Changes to a minibinder against a cupin domain-containing protein

The target is a cupin domain-containing protein from Bacilli.

Target sequence: MDAKEYIERLNLALHPEGGYFKEVYQAKDEYELAEGKRKYFTSIYFLLTPETKSHLHRLNHDEVWYYHDGASLKIHCLYPDGHYQLVKLGKNLVNGEQLSFVVPAGVIFGSELAEGKFALVETVK

Starting binder sequence: MSQSLRVFLIFFNFIDKDNEDDVEILKIIHPELLRELREDKKSGSLNKEEVREFLEKMKKLEKEYREEYKNDDLADAFRAIIDDLEEVLQ

Here is the predicted structure of the unmutated complex.
């Protein structure tokens, strides 16, 4: 299945920051924070193409990335103590790719295709 | 040196010319980069030629954002980093 078929079959919308996305599920339960209520979690499909990078993000909560299909994906992480981690998300476990990765709260990160035509992931935060 | 300048260039390549939030990210990255280079200078491990090469790339980014993208906020953020790195080289 190629990127066009995924966009059509999953009804993905163009992401303002690039790539394609759809909110898959938003938990109905909430918990209280000083700044207001927050859902227990939200899940999103995200599809990257070669022209697409996720913008840089720094979140107040952990975000899990799950590989689904396509090429492998690079996640570039800059930790608060200044150290760098490169994570490859994909199915080639022999070559050190991971099926999932948790980006911890406070980490500055961005993602891009390692190679190929597309990558489909799901993120949960 | 605890971190390669190439790593910081990777993150600069993720900056979006139209995303105002990226100025805030540069403000977080800026002191981290400066701290590492000042520590390298103190320990005698600073590679001045590597820093000069990095500065040339930063000046190209500043010019691109200021003149081509017309984003003075991001260009000013890059200029602030450039000025501090020029001081480190002295």
């Amino acid at each position: 299945m190629d990127a066009k078929e995924y966009i059509e079959r999953l009804n993905l919308a163009l992401h303002p920051e690039g790539g394609y996305f759809k909110e898959v599920y938003q938990a109905k339960d909430e918990y209280e924070l000083a700044e207001g209520k927050r859902k227990y979690f939200t899940s999103i499909y995200f599809l990257l193409t070669p022209e697409t990078k996720s913008h840089l993000h720094r979140l107040n909560h952990d975000e899990v990335w799950y590989y689904h299909d396509g090429a492998s994906l690079k996640i570039h992480c800059l930790y608060p103590d200044g150290h760098y981690q490169l994570v490859k998300l994909g199915k080639n476990l022999v070559n050190g790719e991971q099926l999932s990765f948790v980006v911890p709260a406070g980490v500055i990160f961005g993602s891009e295709l390692a190679e190929g035509k597309f990558a489909l992931v799901e993120t949960v935060k | 040196m605890s971190q390669s300048l190439r790593v910081f260039l990777i993150f600069f390549n993720f900056i979006d010319k139209d995303n105002e939030d990226d100025v805030e990210i540069l403000k977080i990255i800026h002191p981290e980069l400066l701290r590492e280079l000042r520590e390298d200078k103190k320990s005698g491990s600073l590679n001045k030629e590597e820093v000069r090469e990095f500065l040339e790339k930063m000046k190209k980014l500043e010019k691109e954002y200021r003149e081509e993208y017309k984003n003075d906020d991001l260009a000013d953020a890059f200029r602030a980093i450039i000025d501090d790195l020029e001081e480190v080289l002295q």

Nothing here is measured experimentally: all structures and effects on binding are computational predictions.

The first candidate changes F14→W in binder helix 1, where the phenylalanine packs against target K53, L56, H76, G110, S111 and E112. This yields a binder predicted to grip the target far less firmly than the starting design, which remains the running best. The model cannot place the variant with confidence. The indole may be too bulky for the site.

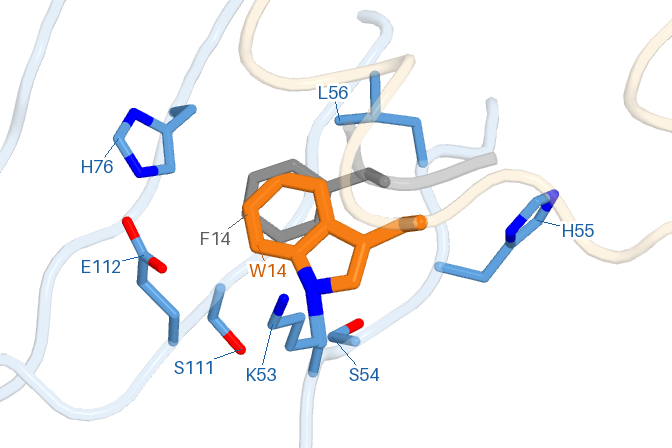
F14→W beside target K53, L56, H76 and E112, with the old side chain gray, the new one orange and target residues blue. Each close-up shows one of several predicted models, with close polar atoms joined by dashes; the text counts only contacts that most of the models share.

F14→E replaces the same ring, which lies against target L56 and H76, with a carboxylate. The predicted outcome is a large loss of binding, again without a reliable bound structure. Burying a charge near target E112 is probably costly, even with K53 close by.

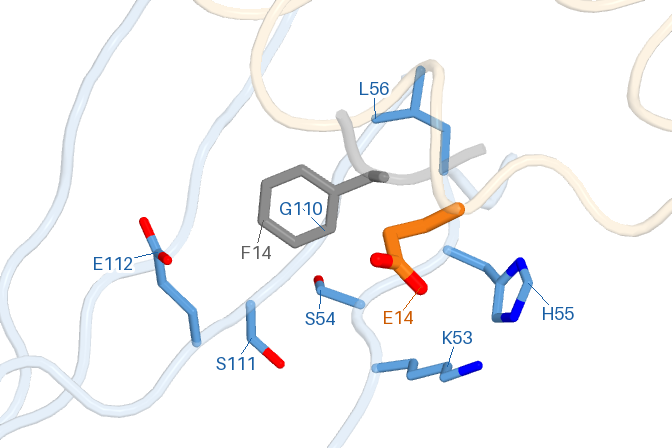
F14→E among target K53, L56, G110 and E112.

N47→S alters a binder loop residue that makes no lasting contact with the target. Binding rises sharply, per the model, and this candidate becomes the running best. The serine also stays clear of the target, so contacts do not explain the gain.

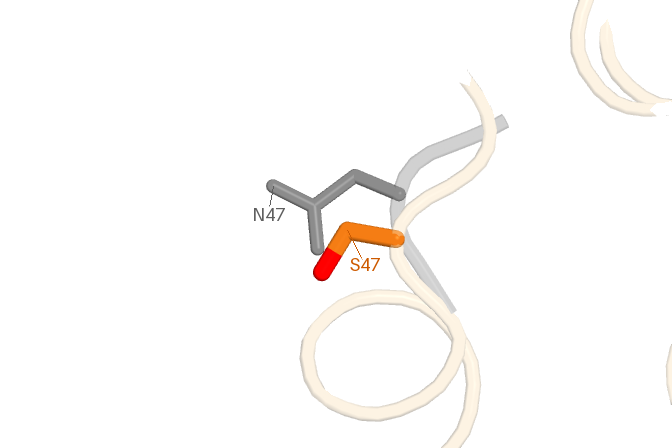
N47→S, with no target residue near enough to show.

E36→Q removes a charge from binder helix 2, at a glutamate with no steady partner on the target. In predicted binding, the variant is improved, and the change is carried forward. Q36 hydrogen-bonds to the backbone of target G82, and binder E32 resumes the packing on G82 that it has in the starting design. The amide can donate a hydrogen bond where a carboxylate cannot, which may account for the gain.

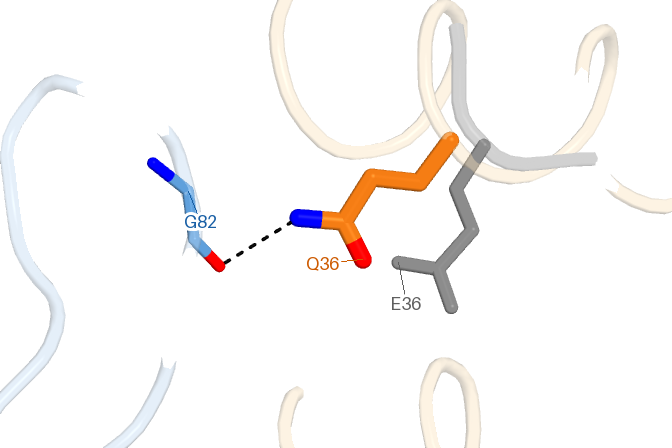
E36→Q next to target G82.

F14→V puts a small, branched side chain in place of the ring that spans target L56, H76 and G110 through E112. This change within the binding region strongly disfavors predicted binding, and no dependable binding position emerges. Hydrophobicity alone seems insufficient, as valine lacks the reach and flat face of phenylalanine.

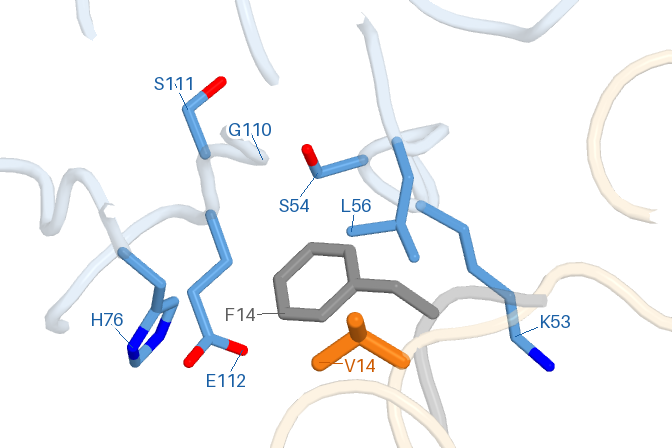
F14→V among target L56, H76, G110 and S111.

The next candidate pairs E32→I in binder helix 2 with D84→S in helix 4. E32 rests on target G82, while D84 has no stable target contact. For the binder carrying both, the modelled association is favored over the running best, and both changes are kept. I32 packs on target P80, and S84 remains out of contact. Binder F8 now meets target L78, I29 meets I108, and R35 hydrogen-bonds to the P80 backbone, while the bond from Q36 to G82 disappears. Isoleucine plausibly suits the nonpolar proline ring, but this candidate cannot separate the two changes.

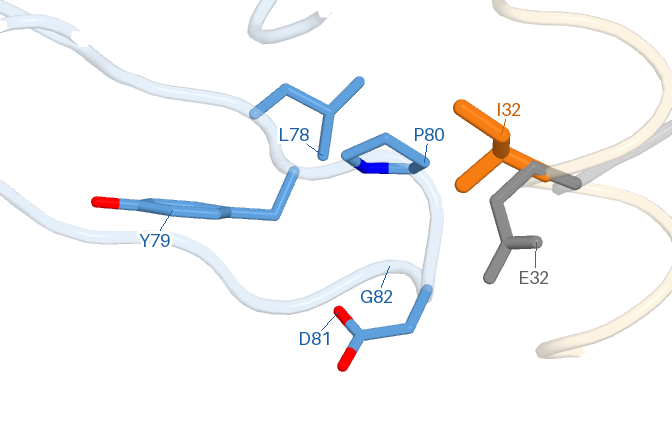
E32→I beside target L78, Y79, P80, D81 and G82.

I15→A shortens a binder loop residue that only grazes target L56. This yields a binder expected to hold the target much less firmly than the running best. The alanine brushes target K53 and L56. Binder I10 gains packing on target Y84 and F14 a backbone hydrogen bond to K53, but F8 loses L78 and F11 loses C77 and I108. Within the binder, the like charges of D21 and E17 come close. I15 may therefore support the local fold that presents helix 1.

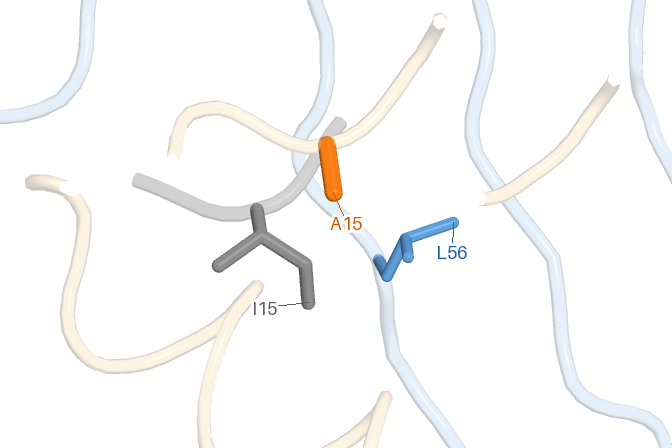
I15→A near target L56.

K42→R exchanges one positive side chain for another in binder helix 2, where the lysine has no persistent target contact. The computed outcome is no real change in binding, and K42 stays. The arginine finds no partner on the target either, consistent with a conservative change outside the interface.

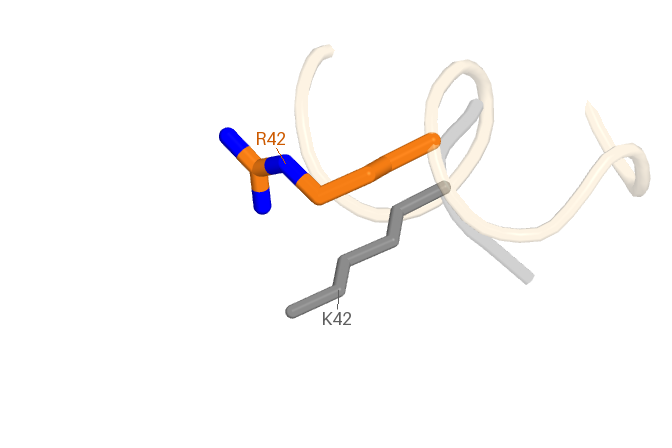
K42→R, with no target residue within drawing range.

F11→W enlarges the binder helix 1 ring that packs on target L56, H76, C77, L78, Y84 and I108. Binding drops steeply, per the model. Tryptophan keeps most of these partners but trades I108 for F109. Binder Q36 regains its bond to target G82, whereas F8 loses L78 and R35 loses its bond to P80. The larger ring probably shifts how the binder sits on this largely nonpolar patch.

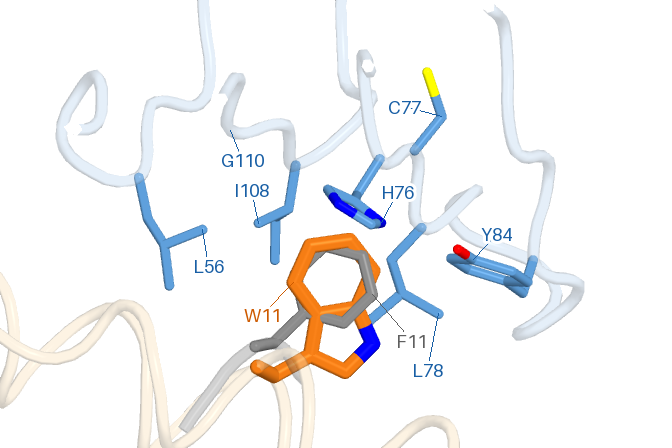
F11→W among target L56, H76, L78, Y84 and I108.

I28→A and K70→G are made together. I28, in binder helix 2, packs on target R58 and I108, while K70 lies in a loop without regular target contact. In predicted binding, the variant is essentially unchanged, and neither change is adopted. A28 only skims its former partners, and G70 gains none. Binder I25 and I29 lose target I108, D16 no longer packs on H55, and I25 picks up H57. These contacts appear adjustable, although the two changes could offset each other.

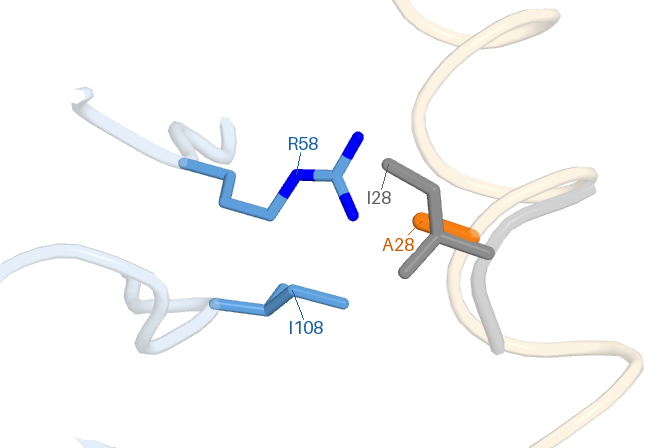
I28→A facing target R58 and I108.

F8→M and I10→S both fall in binder helix 1, where F8 packs on target L78 and I10 on target H76. Together, these changes in the binding region heavily disfavor computed binding. M8 still reaches L78, but S10 has no sustained contact. Lost nonpolar cover over H76 is a plausible cause, though removal of the F8 ring may matter as well.

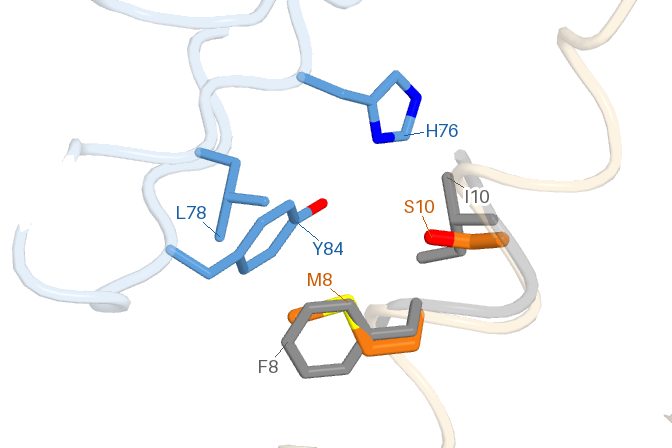
F8→M and I10→S beside target H76, L78 and Y84.

F14→N substitutes a small amide for the binder ring lying between target K53, L56, H76 and E112. For this binder, the predicted association is strongly disfavored relative to the running best. N14 packs only on target S54 and L56, and binder D16 loses its hydrogen bond to H55. Taken with tryptophan, glutamate and valine, this suggests that the site needs both the shape and the nonpolar surface of phenylalanine.

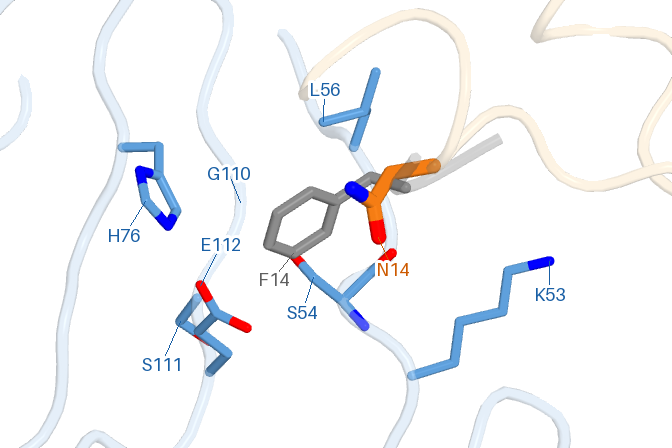
F14→N among target S54, L56, H76 and E112.

D16→P changes a binder loop residue that both packs on and hydrogen-bonds to target H55. This yields a binder predicted to grip the target less firmly than the running best. Proline retains the packing but not the bond. Binder Q3 gains contact with target Y84, and F11 loses I108. The missing polar partner for H55, or a stiffer loop, could explain the decline.

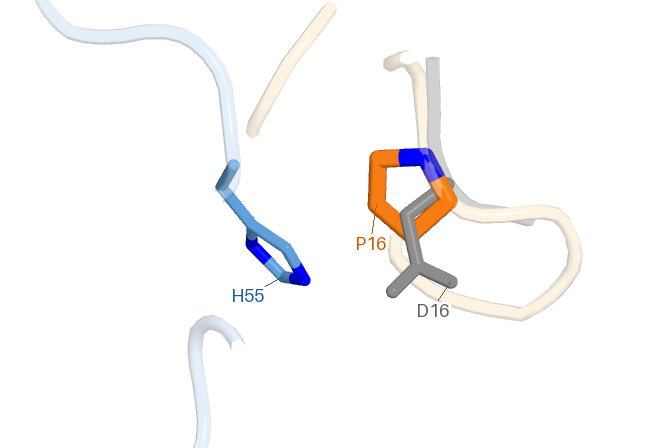
D16→P next to target H55.

I28→V trims the binder side chain that rests against target R58 and I108. The modelled outcome is no appreciable change in binding, so the running best stands. Valine keeps both partners, suggesting that the extra carbon of isoleucine adds little.

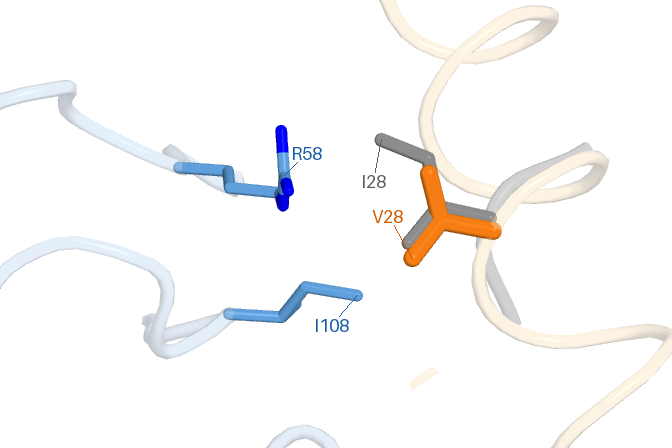
I28→V alongside target R58 and I108.

I32→N introduces a polar side chain where binder helix 2 packs on target P80. Binding drops, per the model. Asparagine makes only glancing contact with the target stretch from L78 to G82. The contacts of binder F8 with L78, I29 with I108 and R35 with the P80 backbone all vanish. Since these arrive with I32, its nonpolar packing probably helps to seat both helices.

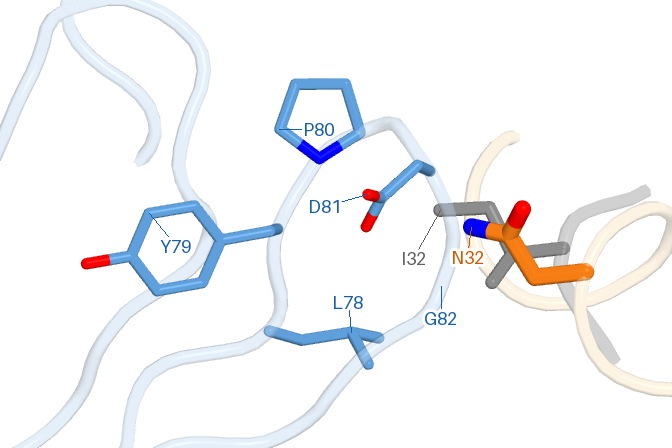
I32→N beside target L78, Y79, P80, D81 and G82.

F11→N removes the binder ring from the patch around target L56, L78, Y84 and I108. In predicted binding, the variant is severely impaired, and its placement on the target is uncertain. A short amide probably leaves this surface poorly covered. As tryptophan also fares badly, the site seems to select for size as well as hydrophobicity.

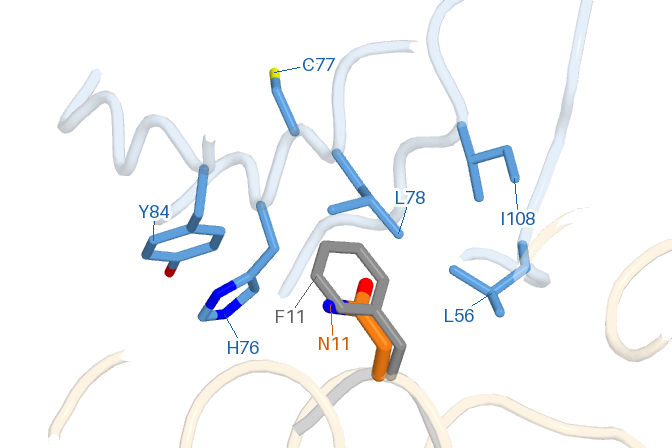
F11→N among target L56, H76, L78, Y84 and I108.

I28→M replaces the branched binder residue on target R58 and I108 with a flexible one. This change within the binding region has a neutral influence on predicted binding and is not retained. M28 packs on R58 alone. Binder F11, I25 and I29 lose target I108, and I25 gains H57. As with alanine and valine, the position appears tolerant.

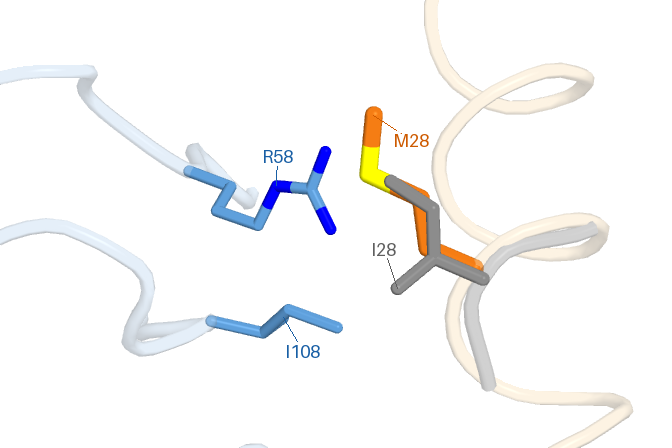
I28→M near target R58 and I108.

The best design overall carries N47→S, E36→Q, E32→I and D84→S. It is predicted to bind far better than the starting design, with a confidently modelled interface.

Final binder sequence: MSQSLRVFLIFFNFIDKDNEDDVEILKIIHPILLRQLREDKKSGSLSKEEVREFLEKMKKLEKEYREEYKNDDLADAFRAIIDSLEEVLQ

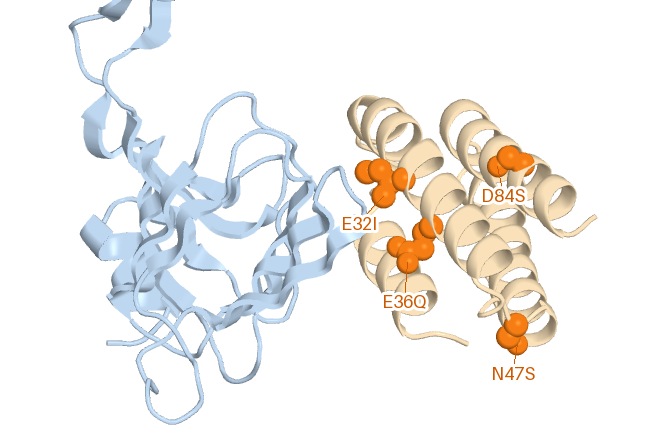
The whole final complex, with the target pale blue, the binder pale orange and side chains that differ from the start as orange spheres.

The predictions favor a binder that anchors helix 1 with two phenylalanines: F11 on target L56, H76, C77, L78, Y84 and I108, and F14 on target K53, L56, H76 and G110 through E112. Every replacement tried at either position, whether larger, smaller, polar or charged, carries a large predicted cost. Binder V7, F8 and I10 extend the nonpolar face over target Y84, L78 and H76, and changing F8 and I10 together is strongly disfavored. In the following loop, the predictions favor isoleucine over alanine at 15 and aspartate over proline at 16, where D16 joins N19 in hydrogen-bonding to target H55.

On binder helix 2, the predictions favor nonpolar I32 over asparagine against target P80, with R35 bonding to the nearby backbone. I25 and I29 cover target I108, although those contacts can lapse without evident cost, and position 28 accepts valine, methionine or, alongside K70→G, alanine. Q36 and S47 each improve predicted binding when introduced, yet neither has a steady target contact in the final complex, so the favored residues extend beyond those that touch the target.